Side-chain replacements in an antibody Fv against an L7Ae family protein

The target is an L7Ae family ribosomal protein from Bacillota: MLQSLKEANKVVGTKQVKRAIMHDEAKQLLIAKDAEPRIVHELVALCDERLIEVVYMDTMKELGKACGIEVSAASAAILK

The starting Fv, with each chain numbered sequentially: VH: EVQLVQSGAEVKKPGSSVKVSCKASGYTFTYHNMHWVRQAPGQGLEWIGEIIPLIDMVKYNQKFKDRATLTVDKSTSTAYMELSSLRSEDTAVYYCARLSVFITKTQRTVWGQGTLVTVSS VL: DIQMTQSPSSVSASVGDRVTITCKASQSISDWLAWYQQKPGKSPKLLIYKFSGLQSGVPSRFSDSGSGTDFTLTISSLQPEDFATYFCQQSYSSVYTFGGGTKVEIK

The two are predicted to dock like this:
């Protein structure tokens, strides 16, 4: 099992995340609660349809840092 | 099936510490946050804190920050809550919970059965 | 911390009555609110998460309304199994908080 997000095979950013979900390449969504509500609803609904687990982070800044990048991120996905 | 199974009831003296365990099963432990909540007899719910195993982060209610310690053992899928310097007002049922901010088919709110901690002389 | 003020603290009602419980947040929490039911000696049970609506297996007589700071849980026709304590809970901030609870008692 994966033990750390920084070590995970992942994509970061809503466009890449949505693409990974749609292509059945994602096994886990991470999403920031302070991301735009429309983005949150869309990505979570897509994951619900595909039985992909969702983890919520408090802020986009926190998620970006957890992914090992120096910018905020609205979402990330751990890949299969 | 997702389950959270907690350690048994404890009776403690003032000034001591307690460590409550919460064994998780039925899901990928590191992908979900674990919360700790307590409920004093006849009282409402009080959030103690949250541990985020995926990023090794802990967040505490300020009230408990100096006395509570949340940890996990990823290899056994077990979460722990330790509360030190116990007082009689710490007598409560302590719950571990997987609290969700959005419920999906794969992400459901789950509560442990609760652990009664009684602090008395 | 975001304070959640819940009212009333208790209500005495009969089977078939409409029961309304309100919850007010000290600042906007958007839609990051949940309603729980708790029976004596039991862990809380999630009824409604505002974002996703009524949880599977929860009767349609339970509904919610509101957004931002003012939220309402409604039981349209009270049943014997609905006598319990109800809590709201916000998850907007990093520090989660609960309302003080509303005890729904049989008259």
């Amino acid at each position: 099992m994966l033990q750390s997000l920084k070590e995970a095979n992942k994509v970061v950013g809503t466009k890449q995340v949505k693409r990974a979900i749609m292509h059945d390449e994602a096994k886990q969504l991470l999403i920031a609660k302070d991301a735009e509500p429309r983005i949150v609803h869309e990505l979570v609904a897509l994951c619900d349809e595909r039985l992909i687990e969702v983890v919520y982070m408090d802020t986009m800044k926190e998620l970006g840092k957890a992914c090992g990048i120096e910018v905020s991120a609205a979402s990330a996905a751990i890949l299969k | 099936e997702v389950q959270l199974v907690q350690s048994g009831a404890e009776v403690k003296k003032p000034g001591s510490s307690v460590k409550v365990s919460c064994k998780a099963s039925g899901y990928t432990f590191t992908y979900h946050n674990m919360h700790w909540v307590r409920q004093a007899p006849g009282q409402g719910l009080e959030w103690i804190g949250e541990i985020i195993p995926l990023i090794d982060m802990v967040k505490y209610n300020q009230k408990f920050k100096d006395r509570a310690t949340l940890t996990v053992d990823k290899s056994t899928s077990t979460a722990y809550m330790e509360l030190s310097s116990l007082r009689s007002e710490d007598t409560a049922v302590y719950y571990c919970a997987r609290l969700s901010v959005f419920i999906t088919k794969t992400q459901r709110t789950v509560w442990g059965q609760g652990t009664l901690v009684t602090v008395s002389s | 911390d975001i304070q959640m003020t819940q009212s009333p603290s208790s209500v005495s009602a009969s089977v078939g009555d409409r029961v309304t419980i309100t919850c007010k947040a000290s600042q906007s929490i958007s839609d990051w609110l949940a309603w729980y039911q708790q029976k004596p000696g039991k862990s809380p049970k999630l009824l409604i998460y505002k974002f996703s609506g009524l949880q599977s297996g929860v009767p349609s007589r339970f509904s919610d309304s509101g957004s931002g700071t003012d939220f309402t849980l409604t039981i349209s026709s009270l049943q014997p199994e609905d006598f319990a304590t109800y809590f709201c809970q916000q998850s907007y901030s990093s520090v989660y908080t609960f309302g003080g609870g509303t005890k729904v008692e049989i008259k």

All structures and binding outcomes here are computed predictions, and none comes from an assay.

Design 1. Let's talk about heavy Y31Q. It is predicted to help binding. In CDR-H1, tyrosine rests against target Leu2, Gln28 and Ile78, whereas glutamine hydrogen-bonds to Gln28 and lies against Glu53. A slimmer polar side chain probably suits these polar neighbours. Heavy Leu54 and Met57 also gain contacts, and this becomes the current lead.

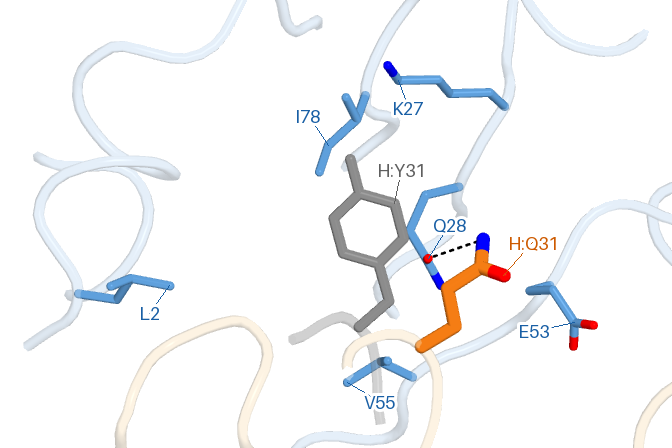
Heavy Y31Q near target Leu2, Gln28, Glu53 and Ile78, with the old side chain gray, the new one orange and target residues blue. In every panel, a dashed line is a polar contact in that particular model; the text counts only contacts that most of the models share.

Design 2. If I had to sum up the prediction for heavy I52L in a word, it'd be worse. This CDR-H2 isoleucine only grazes target Val55, Tyr56 and Met57, yet with leucine the complex cannot be modelled reliably. Isoleucine's branching may support the loop's shape, and it stays.

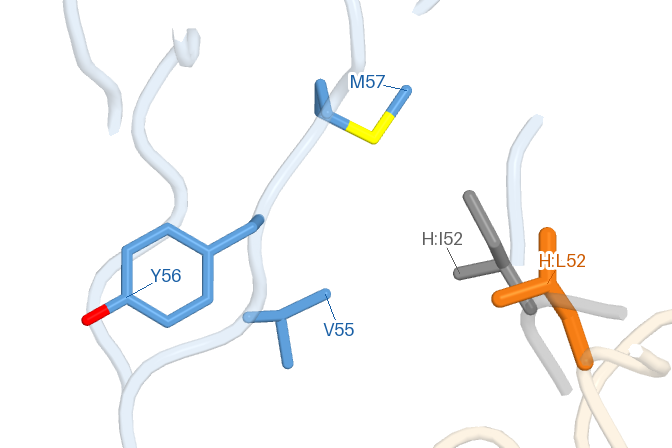
Heavy I52L beside target Val55, Tyr56 and Met57.

Design 3. The thing to know about heavy F102V is that it leaves the predicted interaction about the same. Phenylalanine in CDR-H3 covers target Val40, Val44 and Tyr56, while valine reaches only Val44. The ring's extra reach appears dispensable, but the current lead is unchanged.

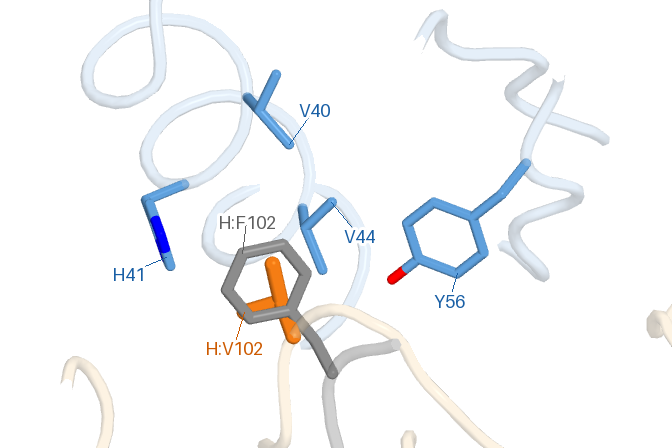
Heavy F102V with target Val40, His41, Val44 and Tyr56.

Design 4. Let's talk about heavy F102Y. It makes little difference to predicted binding. Tyrosine keeps the contacts with target Val44 and Tyr56 and gives up Val40. All three side chains tried here touch Val44, which may be the contact that matters. Phenylalanine remains.

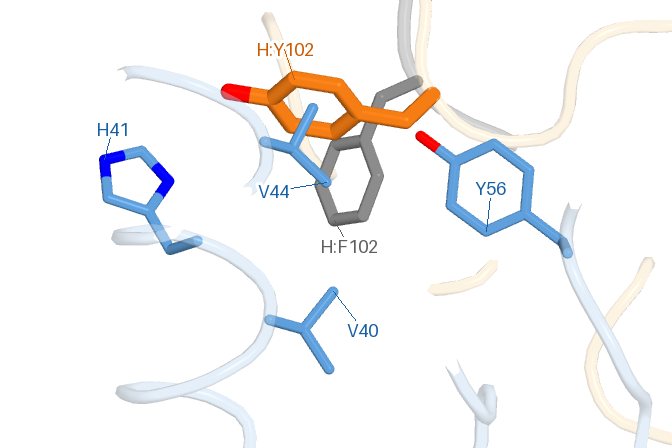
Heavy F102Y with target Val40, His41, Val44 and Tyr56.

Design 5. In a word, the prediction for heavy L54Y is worse. The CDR-H2 leucine nestles among target Gln28, Leu30, Val55 and Ile78, a mostly nonpolar patch on the strands. Of these, tyrosine retains only Ile78, suggesting that its long, flat ring fits poorly. Leucine is kept.

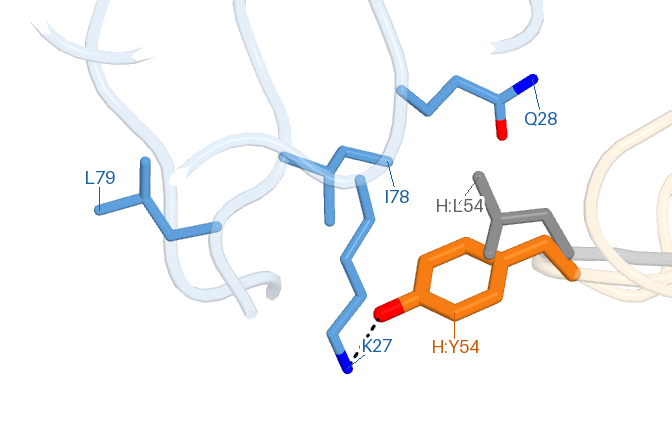
Heavy L54Y near target Lys27, Gln28, Ile78 and Leu79, with the old binder laid onto the new pose.

Design 6. The thing to know about heavy N33F is that it greatly weakens the predicted interaction. The CDR-H1 asparagine just brushes target Val55 and Tyr56, and phenylalanine yields no trustworthy placement of the Fv. Light contact need not mean spare room, and the ring may crowd the interface. The replacement is dropped.

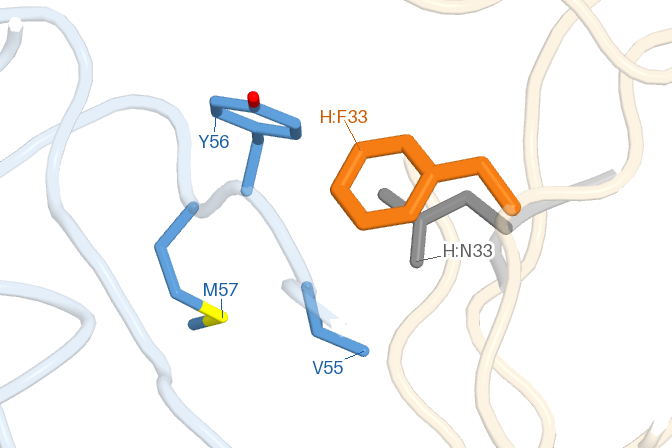
Heavy N33F laid onto the earlier design's pose, beside target Val55, Tyr56 and Met57.

Design 7. Let's talk about heavy D56Y/K59N. The pair hurts predicted binding badly. In CDR-H2, Asp56 has no consistent target contact, but Lys59 forms salt bridges with target Asp58 and Glu62, which neutral asparagine cannot make. Lost charge pairing is a plausible cause, although the variant's pose is uncertain and neither replacement is tested alone. Neither is kept.

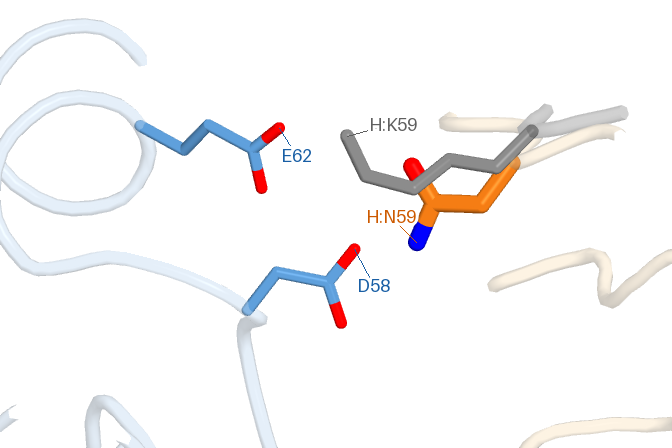
Heavy K59N laid onto the earlier design's pose, beside target Asp58 and Glu62.

Design 8. If I had to sum up heavy I55V in a word, the prediction would be better. Isoleucine in CDR-H2 touches target Leu5 and Met57; valine keeps both and adds Ala66. Being one carbon smaller may let it settle more closely on this hydrophobic surface. The backbone of light Ser93 also gains a hydrogen bond to target Lys33. Val55 joins the current lead.

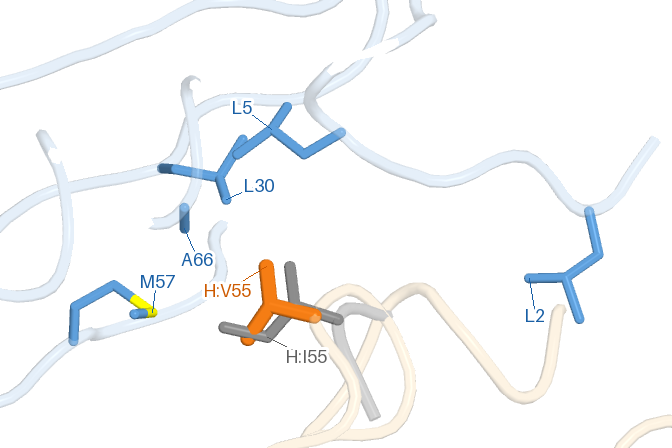
Heavy I55V among target Leu5, Met57 and Ala66.

Design 9. The thing to know about heavy Q107N/light F51I is that it weakens the modelled interaction. Gln107 in CDR-H3 hydrogen-bonds to target Glu53 and the backbone of Val54, and the shorter asparagine loses both bonds. Light position 51, in CDR-L2, touches target His41 either way. Lost reach is the likelier explanation, though the two effects cannot be separated. The current lead stands.

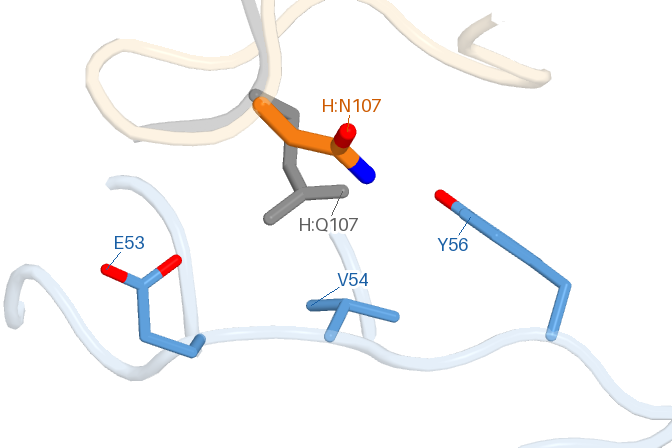
Heavy Q107N with target Glu53, Val54 and Tyr56.

Design 10. Let's talk about heavy K59R/V101F. Predicted binding hardly changes. Arginine keeps the salt bridge to target Asp58, loses the one to Glu62 and approaches the like charge of Lys33. At CDR-H3 position 101, either residue touches target Lys33 and Tyr56. Hydrogen bonds are both gained and lost elsewhere, so effects may cancel. The pair is not carried forward.

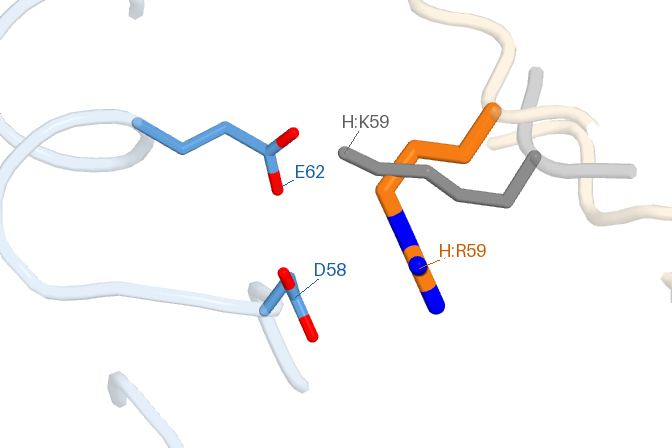
Heavy K59R with target Asp58 and Glu62.

Design 11. Summed up briefly, the prediction for heavy Q31Y is far worse. Tyrosine still lies against target Gln28 and Glu53, but the hydrogen bond to Gln28 disappears, as does the one from heavy Thr106 to Glu53. Heavy Leu54 and Met57 lose the contacts gained in design 1. Glutamine seems to help seat this whole region, and it stays.

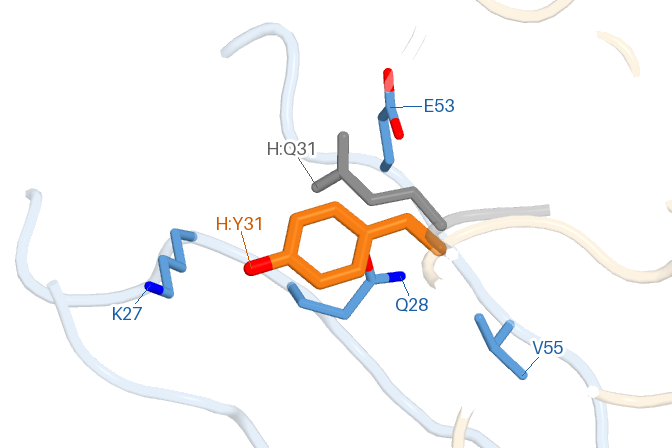
Heavy Q31Y near target Lys27, Gln28, Glu53 and Val55.

Design 12. The thing to know about heavy T106G is that it is predicted to weaken the interaction. The CDR-H3 threonine contacts target Leu51 and hydrogen-bonds to Glu53, while glycine merely skims Leu51. Glycine may also loosen the loop, which would fit the contacts lost at heavy Gln31, Leu54 and Phe102. Threonine is retained.

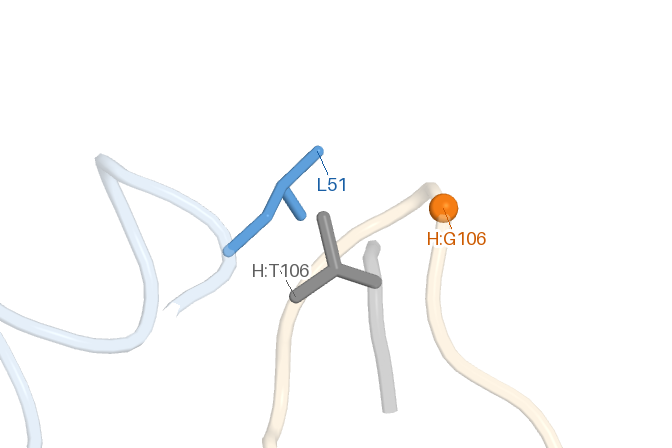
Heavy T106G beside target Leu51, with the old binder laid onto the new pose.

Design 13. Let's talk about light D31P. It hurts predicted binding. Both residues make only glancing contact with target His41, so the contacts do not explain the result. Proline may restrict the CDR-L1 backbone unfavorably. The current lead keeps aspartate.

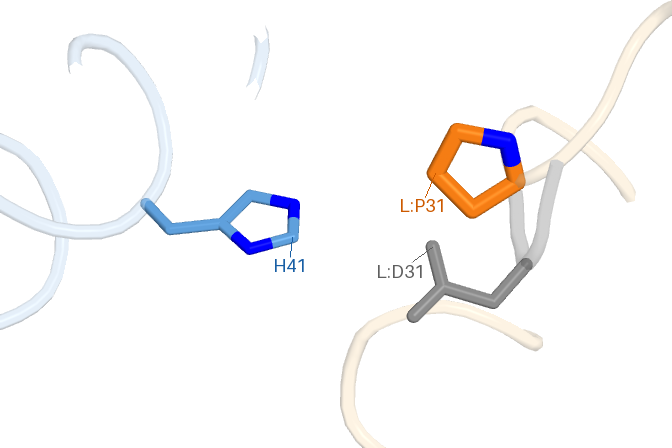
Light D31P beside target His41.

Design 14. My word for the predicted outcome of heavy K105R/light Y96D would be better. In CDR-H3, arginine preserves lysine's salt bridge and backbone hydrogen bond to target Asp48 and its contact with Leu51, and adds packing against Asp48, perhaps through its broader charged tip. In CDR-L3, tyrosine scarcely reaches target Lys33 and aspartate has no lasting contact. Elsewhere, heavy Gln107 gains a hydrogen bond to target Tyr56 and light Asp31 gains one to target His41, while heavy Val55 and Val101 lose contacts. Neither replacement can be credited alone, and both enter the current lead.

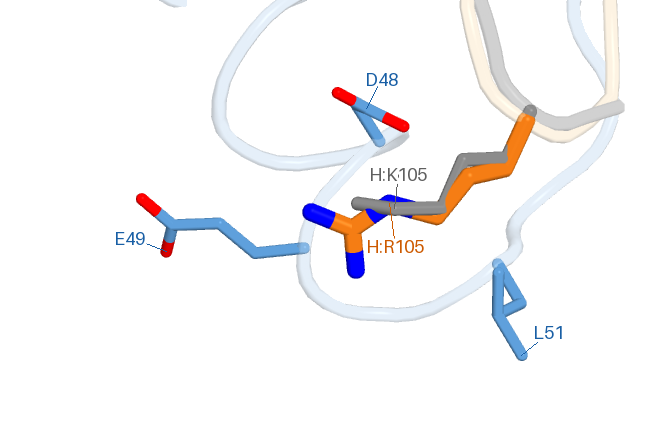
Heavy K105R with target Asp48, Glu49 and Leu51.

Design 15. The thing to know about light V95P is that it strengthens the predicted interaction. Neither residue contacts the target consistently, but nearby light Tyr92 now rests against target Lys33. The effect is probably indirect, with proline holding CDR-L3 in a useful shape. It is carried forward.

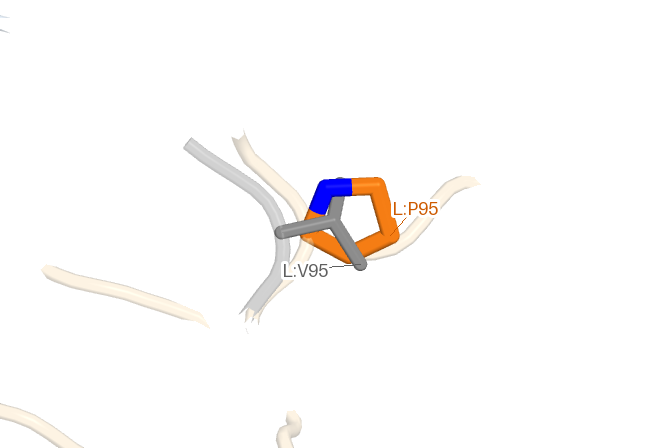
Light V95P, with no target residue close enough to be drawn.

Design 16. Let's talk about heavy L54N/R105Y. It hurts predicted binding severely. Asparagine hydrogen-bonds to target Gln28 but abandons leucine's nonpolar contacts with Leu30, Val55 and Ile78. Tyrosine loses arginine's hold on target Asp48 and Leu51, and the Fv shifts position. Either loss could contribute, and both replacements are discarded.

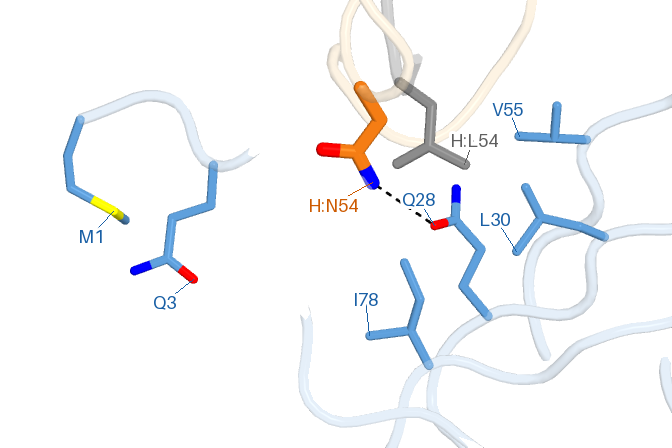
Heavy L54N near target Gln28, Leu30, Val55 and Ile78.

The best overall is design 15, which carries heavy Y31Q/I55V/K105R and light V95P/Y96D. Its interface is modelled with confidence, and its predicted binding ranks far above that of the starting Fv.

Its sequence is: VH: EVQLVQSGAEVKKPGSSVKVSCKASGYTFTQHNMHWVRQAPGQGLEWIGEIIPLVDMVKYNQKFKDRATLTVDKSTSTAYMELSSLRSEDTAVYYCARLSVFITRTQRTVWGQGTLVTVSS VL: DIQMTQSPSSVSASVGDRVTITCKASQSISDWLAWYQQKPGKSPKLLIYKFSGLQSGVPSRFSDSGSGTDFTLTISSLQPEDFATYFCQQSYSSPDTFGGGTKVEIK

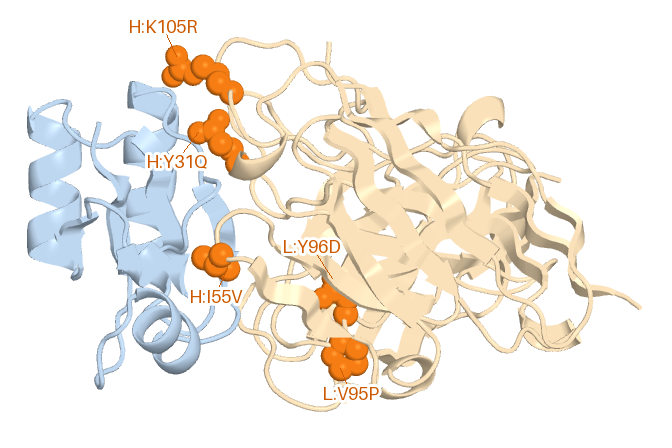
The whole final complex, with the target pale blue, the binder pale orange and side chains that differ from the start as orange spheres.

What does this target want from a binder? On its nonpolar surfaces, the predictions favor well-fitted aliphatic side chains: leucine at heavy 54 against target Leu30, Val55 and Ile78, and valine at heavy 55 against target Leu5. Heavy 102, over target Val44, is more tolerant, accepting phenylalanine, tyrosine or valine.

Around those patches, the predictions favor polar side chains with enough reach: glutamine at heavy 31 for target Gln28, threonine at heavy 106 beside target Leu51 and Glu53, and probably glutamine at heavy 107 along target Val54 and Tyr56. They also favor positive charge at heavy 59, facing target Asp58 and Glu62, and at heavy 105, facing target Asp48, though that evidence comes from paired replacements. Light Trp32, Ser91 and Tyr92 gather around target Lys33, apparently helped by proline at light 95.

The changes to avoid, according to the predictions, are the aromatic rings tried at heavy 31, 33 and 54, leucine at heavy 52, glycine at heavy 106, proline at light 31, and probably removal of either positive charge. Several of these positions hardly touch the target, so sparse contact does not make a residue free to change.